The target is an HTH tetR-type domain-containing protein from Neomicrococcus aestuarii.

Target sequence: MFWFLYAGGMPKVTEEHKADMRLRIQQAAFACVARKGFSSVSMADIIAEAGLSAGAVYLYYKNKEALVVDVGRAVLDIKLAVIGSSSQQTPVPPPSEVIPALFRELLSSGYYPNMAVQVWGEAIHNETLKSLASSIFTELGDYLVNYYRRYLSSERGLDGDTAEARALSIVPATIGMIQGMPLSVALQGRESVDHYISSVQDVLKLMEAR

Starting minibinder: GRLSAADYEEAMKKAREHQKKLDARDGLSDEERVREYLKFADELYEYFKKNKGPETGRKAKQLIIQFQFALF

A model of the two together, with the target as the first chain:
């Protein structure tokens, strides 16, 4: 038994096994959250859903918060790439194109927004989740400031200091618009999202006209 | 690592096609919709495993599952 792991085991095979186990546990956690809500999910629920021993699951995740931290960090860079690439186009597309496109890309991937809304609610009283959410929105804000600064200077003719100041002024509201999409879907249903996106686009167009 | 840009785009194309099929089905509960996504994630794994190997299959499945944990 032991010699198989030491004599024939390769680091890559072990790493592939670990990656498979993490993914199995993440999949189980997602299923549990969808069924009973993040606050009500226990590690026992995740263990049972994964079909693994408690020891096996705890080897990878101490608690559900650690799982959310692991996964939430991993997906962030993917989503920020849309904003980053938009800031580098010639011409720089306006916010009324970029922000709705981010929403549509996310929704078309099968995104389940109830997870985000529930984690945000827990973050009010959970320092691990609060720290994660804070870091995610800070990094999103930095990407948006860079995007708006580029748009305002390249397409609207503002000088660098004026573009920076205006970008800093606009970004908190844009973050609010981005946060509002998962809330709209979670509270009003997936059918509400086209109206939400259209409303965001109309507001951004009014901003751009000024 | 991550999926190549080409494999990412192929995975996202398949995800969009799957989402269109789900949206055409009236009356799905949230739990039923999640179950269909989990089945799709397994199908995506097998597709990429067959065409690009097990590591690419795992990464494609990982993308779909982890997208469900997006916090914005």

All structures and effects on binding were computed rather than measured, each outcome reflecting how a predicted interface was rated.

Step 1 introduced p.Tyr37Gln, which was favored by the calculation. In the binder's second helix, Tyr37 had rested against target Gly110. Glutamine kept that contact and added a hydrogen bond to the backbone of target Ser109, which binder Ile64 now also touched. A flexible amide probably suited this exposed backbone better than a bulky ring. The variant became the template, the running best on which further mutations were made and judged.

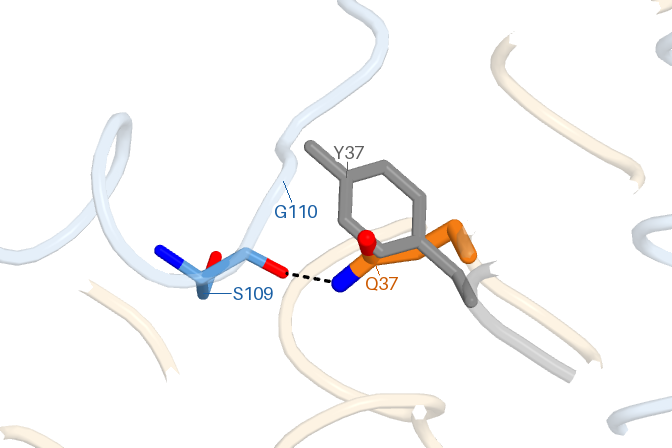
The p.Tyr37Gln mutation, with the old side chain in gray, the new one in orange, and target Ser109 and Gly110 in blue. In every panel, a dashed line is a polar contact in that particular model; a bond that most other predictions lack is treated as absent in the text.

Step 2, p.Tyr8His + p.Leu38Glu, ranked far worse and was discarded. In the first helix, Tyr8 had hydrogen-bonded to target Glu105, whereas histidine only grazed target Ile78. In the second, Leu38 had lain against target Gln27, Phe30 and Ala31, a patch that glutamate hardly reached. Either the lost bond or a charge beside a largely nonpolar surface could have been responsible.

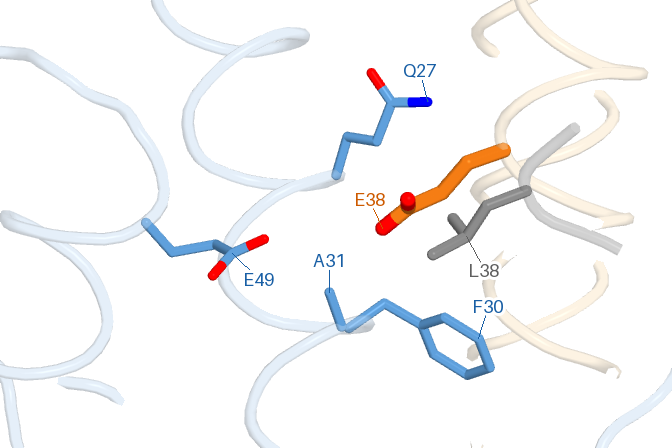
The p.Leu38Glu site with target Gln27, Phe30, Ala31 and Glu49.

In step 3, p.Tyr8Phe + p.Val34Ile was expected to hurt, so the template stood. Phe8 touched target Ile78 but lacked the hydroxyl needed to bond with Glu105. In the second helix, Ile34 met the same target residues as valine: Phe30, Ala34 and Tyr112. The hydrogen bond from binder Gln37 also disappeared. Lost polar contacts were a plausible cause, although neither mutation was tested alone.

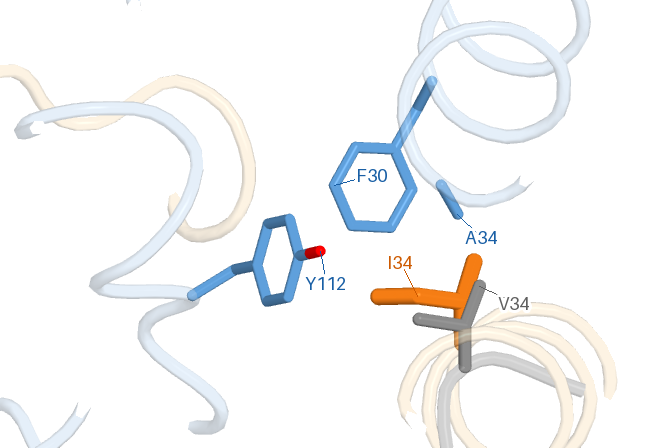
The p.Val34Ile mutation among target Phe30, Ala34 and Tyr112.

Step 4 placed p.Leu71Pro in the binder's C-terminal loop and was disfavored by the calculation. Leucine had reached a hydrophobic cluster formed by target Ala116, Val119, Trp120, Leu132 and Ile136. Proline preserved the Val119 contact and a backbone hydrogen bond to Trp120, but otherwise lay against target Val68, Val71 and Gly72. Its short ring apparently could not fill the same space, and leucine was retained.

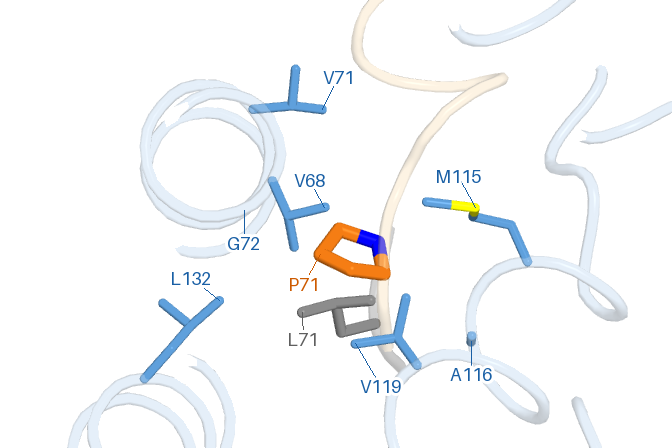
The p.Leu71Pro site with target Val68, Val71, Gly72, Ala116, Val119 and Leu132.

Step 5 tested p.Phe72Glu, which was expected to reduce affinity. The binder's terminal phenylalanine had nestled among target Leu76, Lys79, Ile136, Phe137, Leu140 and Ile178. Of these, glutamate kept only Lys79 and Ile136. It gained a salt bridge with Lys79 and a hydrogen bond from its backbone to target Tyr111, but these seemed poor compensation for vacating a hydrophobic pocket. The mutation was dropped.

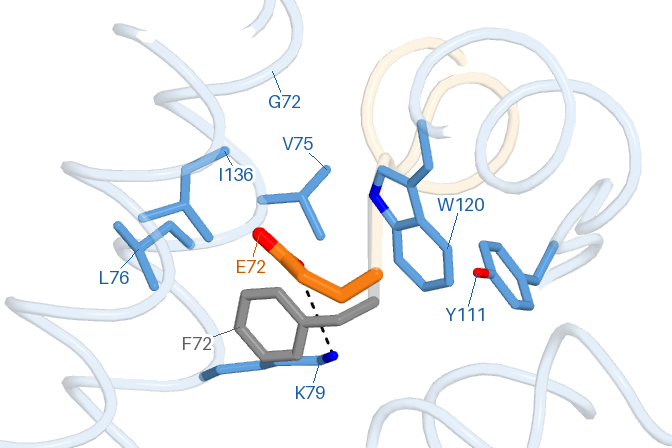
The p.Phe72Glu mutation near target Leu76, Lys79, Tyr111 and Ile136.

Step 6 altered the third helix with p.Gln66His + p.Gln68Met and ranked better. His66 preserved glutamine's hydrogen bond to target Gln26 and its contact with Val71, while also reaching Ala74. Met68 stayed against target Phe30 but gave up hydrogen bonds to the backbone of Ser109 and Tyr112. Elsewhere, binder Arg2 formed a salt bridge with target Asp77 and binder Asp42 bonded to target Gln27, while binder Tyr8 and Gln37 lost their hydrogen bonds.

The broader histidine ring or a nonpolar partner for target Phe30 might have supplied the gain, but their effects could not be separated. Both mutations joined p.Tyr37Gln in the template.

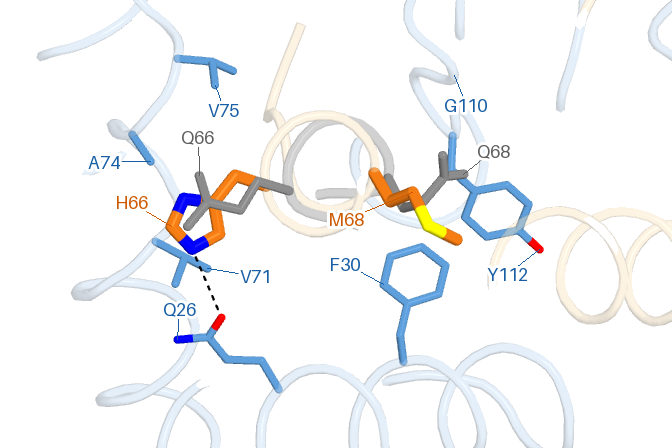
The p.Gln66His + p.Gln68Met pair with target Gln26, Phe30, Val71, Ala74 and Tyr112.

Step 7 applied p.Leu71Pro to this new template, where it ranked far worse and was rejected. The backbone hydrogen bond to target Trp120 again survived, while contacts with target Leu132 and Ile136 were exchanged for Val68 and Gly72. Seeing this pattern in both backgrounds suggested that leucine's reach mattered, though proline's constraint on the backbone may also have contributed.

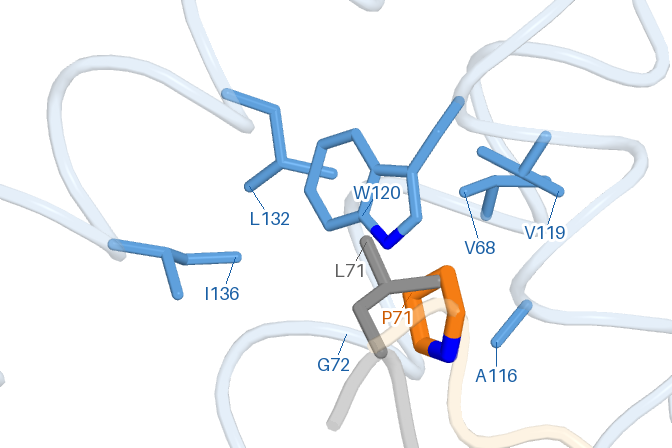
The p.Leu71Pro mutation amid target Val68, Gly72, Val119, Trp120, Leu132 and Ile136.

For step 8, p.Arg33Phe + p.Phe67Ile was disfavored by the calculation. Replacing Arg33 in the second helix removed a positive charge near target Arg190 and set a ring against target Tyr112. In the third helix, Ile67 kept phenylalanine's contact with target Ser109 but left Val75 for Gly110 and Tyr111. Any relief of charge repulsion was apparently outweighed, perhaps by the loss of the ring at binder position 67. Neither mutation was kept.

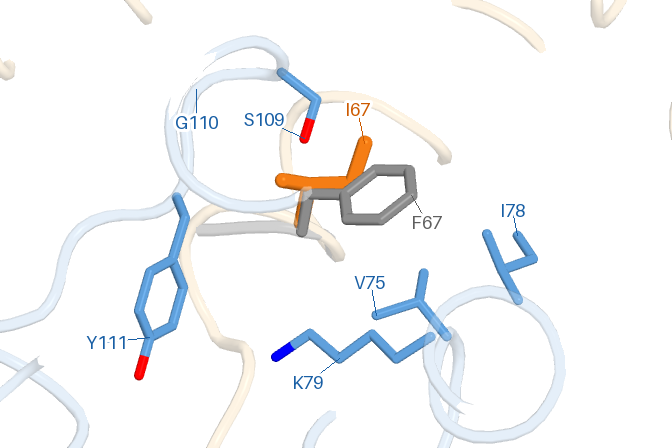
The p.Phe67Ile site beside target Val75, Ser109, Gly110 and Tyr111.

Step 9, p.Gln19Ala, ranked about level with the template and was not adopted. Gln19 in the first helix had touched target Ser108 and Gly110, while alanine merely brushed Leu107 and Ser108. A hydrogen bond between binder Asp30 and target Asn114 vanished too, suggesting that these contacts contributed little.

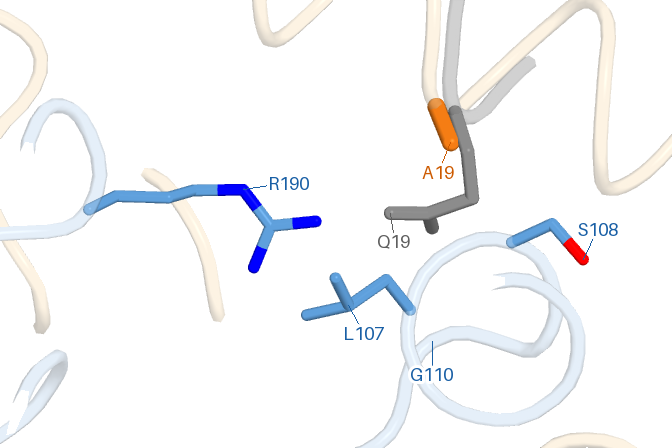
The p.Gln19Ala mutation with target Leu107, Ser108, Gly110 and Arg190.

In step 10, p.Phe72Ile was expected to leave affinity essentially unchanged. Isoleucine lost the ring's contacts with target Lys79, Leu102 and Ile178 but still met Leu76, Ile136, Phe137 and Leu140. Set beside the glutamate result, this implied that the pocket needed a hydrophobic occupant, though not necessarily an aromatic one. The template kept Phe72.

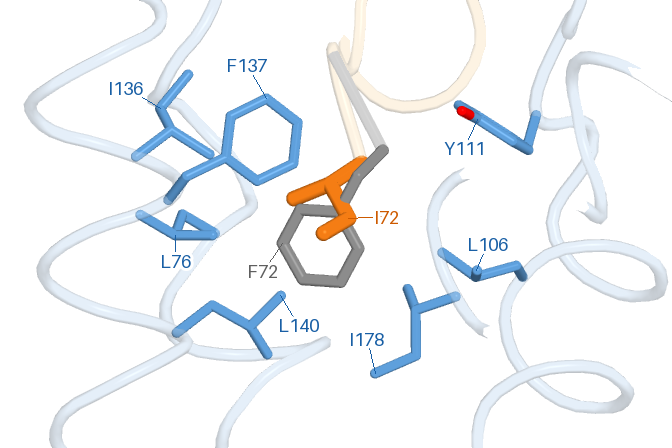
The p.Phe72Ile site among target Leu76, Ile136, Phe137, Leu140 and Ile178.

Step 11 made p.Phe69Leu at the end of the third helix and was neither favored nor disfavored. Like phenylalanine, leucine contacted target Gln26, Phe30, Val71 and Met115, missing only Leu67. The smaller hydrophobic side chain appeared to cover enough of this surface, but with no predicted advantage it was not carried forward.

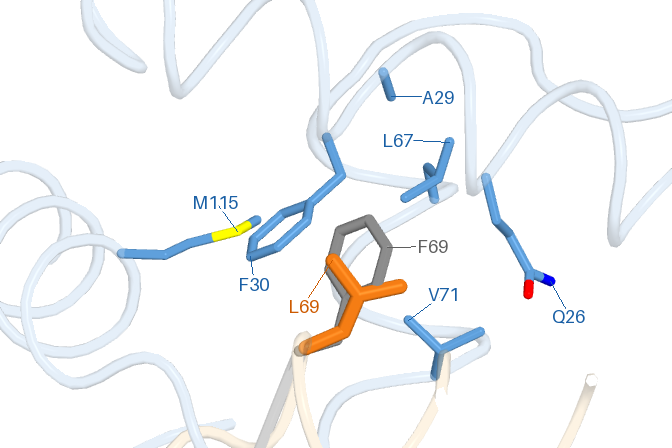
The p.Phe69Leu mutation with target Gln26, Phe30, Leu67, Val71 and Met115.

Step 12 combined p.Leu38Asn + p.Ala70Gly and was expected to hurt. Binder position 38 traded its contact with target Ala31 for hydrogen bonds with Gln27. In the terminal loop, Ala70 had leaned on target Tyr111, which glycine scarcely touched. Removing the methyl group may have cost packing and loosened the loop, although this pair alone could not establish that. The template was unchanged.

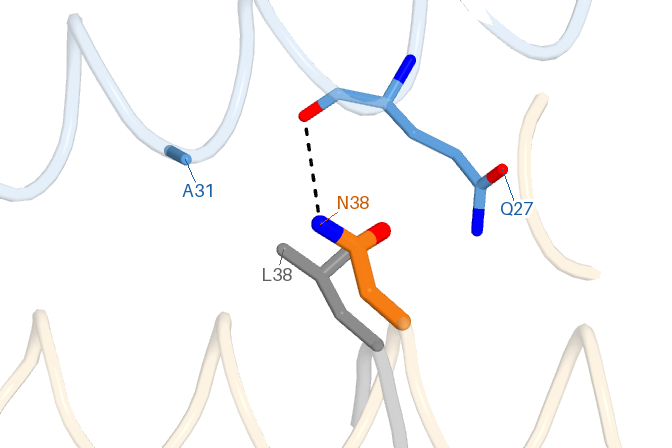
The p.Leu38Asn site beside target Gln27 and Ala31.

Step 13, p.Leu38Asn + p.Asp42Asn, ranked about the same as the template and was set aside. Asn38 again bonded to target Gln27, and Asn42, a turn farther along the second helix, maintained aspartate's hydrogen bond to that residue. Because Asn38 was tolerated here, glycine became the likelier cause of the previous decline, provided that Asn42 was not masking a penalty.

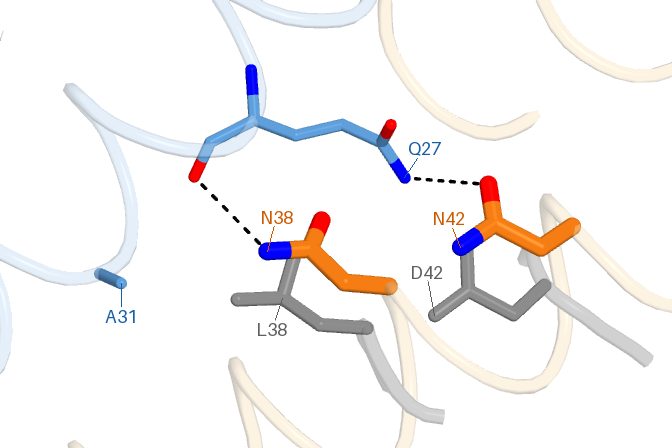
The p.Leu38Asn + p.Asp42Asn pair with target Gln27 and Ala31.

In step 14, p.Tyr8Phe + p.Leu38Tyr ranked worse and was not retained. Phe8 touched target Ile78, just as tyrosine did in this template. Tyr38 left target Ala31 to lie against Gln27 and bond to its backbone, while binder Asp42 lost its own bond to Gln27. The larger ring might have disturbed that neighborhood. However, p.Tyr8Phe had also been part of a disfavored pair in step 3, so it could not be cleared.

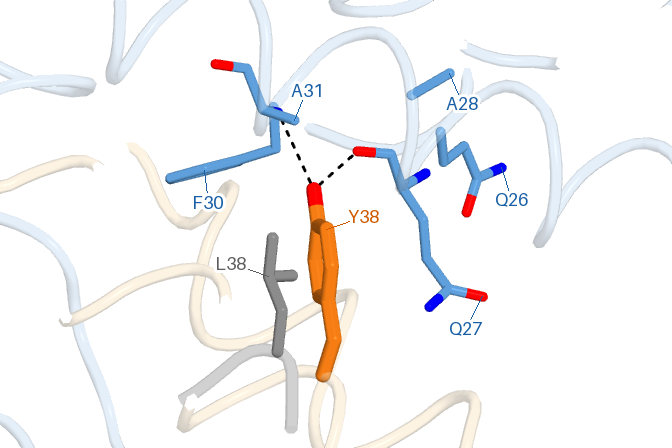
The p.Leu38Tyr mutation near target Gln26, Gln27, Phe30 and Ala31.

Step 15 tried p.Met68Tyr, which was expected neither to help nor to hurt. Tyrosine maintained methionine's contact with target Phe30 and added one with Gly110. The site seemed to accept either a flexible nonpolar chain or an aromatic ring, and Met68 remained in the template.

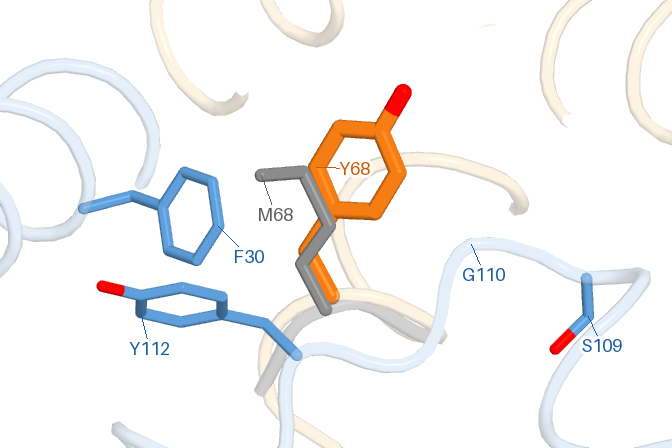
The p.Met68Tyr site with target Phe30, Ser109, Gly110 and Tyr112.

Step 16, p.Glu31His + p.Glu55Pro, was strongly disfavored by the calculation. Glu31 in the second helix had touched target Arg35, and Glu55 in the third had sat near the similarly charged target Glu16. The variant could not be placed reliably on the target, so no new contacts explained the result. Proline might have disrupted its helix, but a role for histidine could not be excluded.

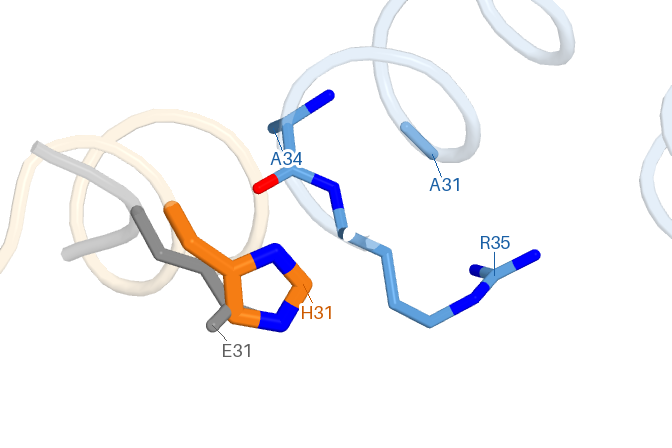
The p.Glu31His site with target Ala31, Ala34 and Arg35.

The best design overall was the template from step 6, carrying p.Tyr37Gln + p.Gln66His + p.Gln68Met. It ranked far better than the starting minibinder, and its interface was predicted with confidence.

Final sequence: GRLSAADYEEAMKKAREHQKKLDARDGLSDEERVREQLKFADELYEYFKKNKGPETGRKAKQLIIHFMFALF

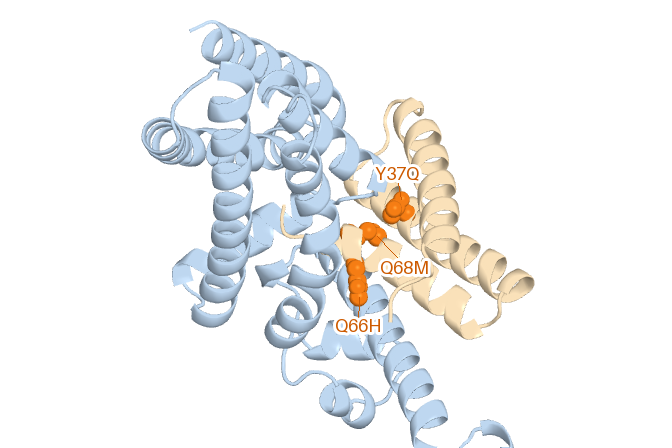
The whole final complex, with the target in pale blue, the binder in pale orange and the side chains changed from the start as orange spheres.

Taken together, the predictions favored a binder whose third helix and terminal loop presented hydrophobic side chains to the target. The clearest evidence concerned binder Leu71, reaching target Leu132 and Ile136, and binder position 72, where phenylalanine or isoleucine occupied the pocket around target Leu76, Phe137 and Leu140. Against target Phe30, binder position 69 accepted phenylalanine or leucine, and position 68 methionine or tyrosine. Keeping binder Phe67 and Ala70 also appeared preferable, although that evidence came from paired mutations.

Around this core, the calculation favored glutamine over tyrosine at binder position 37, even though its hydrogen bond did not persist in the final model. It also favored His66, bonded to target Gln26, when introduced with Met68. Binder position 19 tolerated alanine, and positions 38 and 42 jointly tolerated asparagine.

The predictions argued most directly against proline at binder position 71 and glutamate at 72. More tentatively, they argued against replacing Tyr8, putting glutamate or tyrosine at 38, or combining histidine at 31 with proline at 55. In the terminal loop, neither a preserved hydrogen bond nor a new salt bridge appeared to make up for leaving the target's hydrophobic pockets unfilled.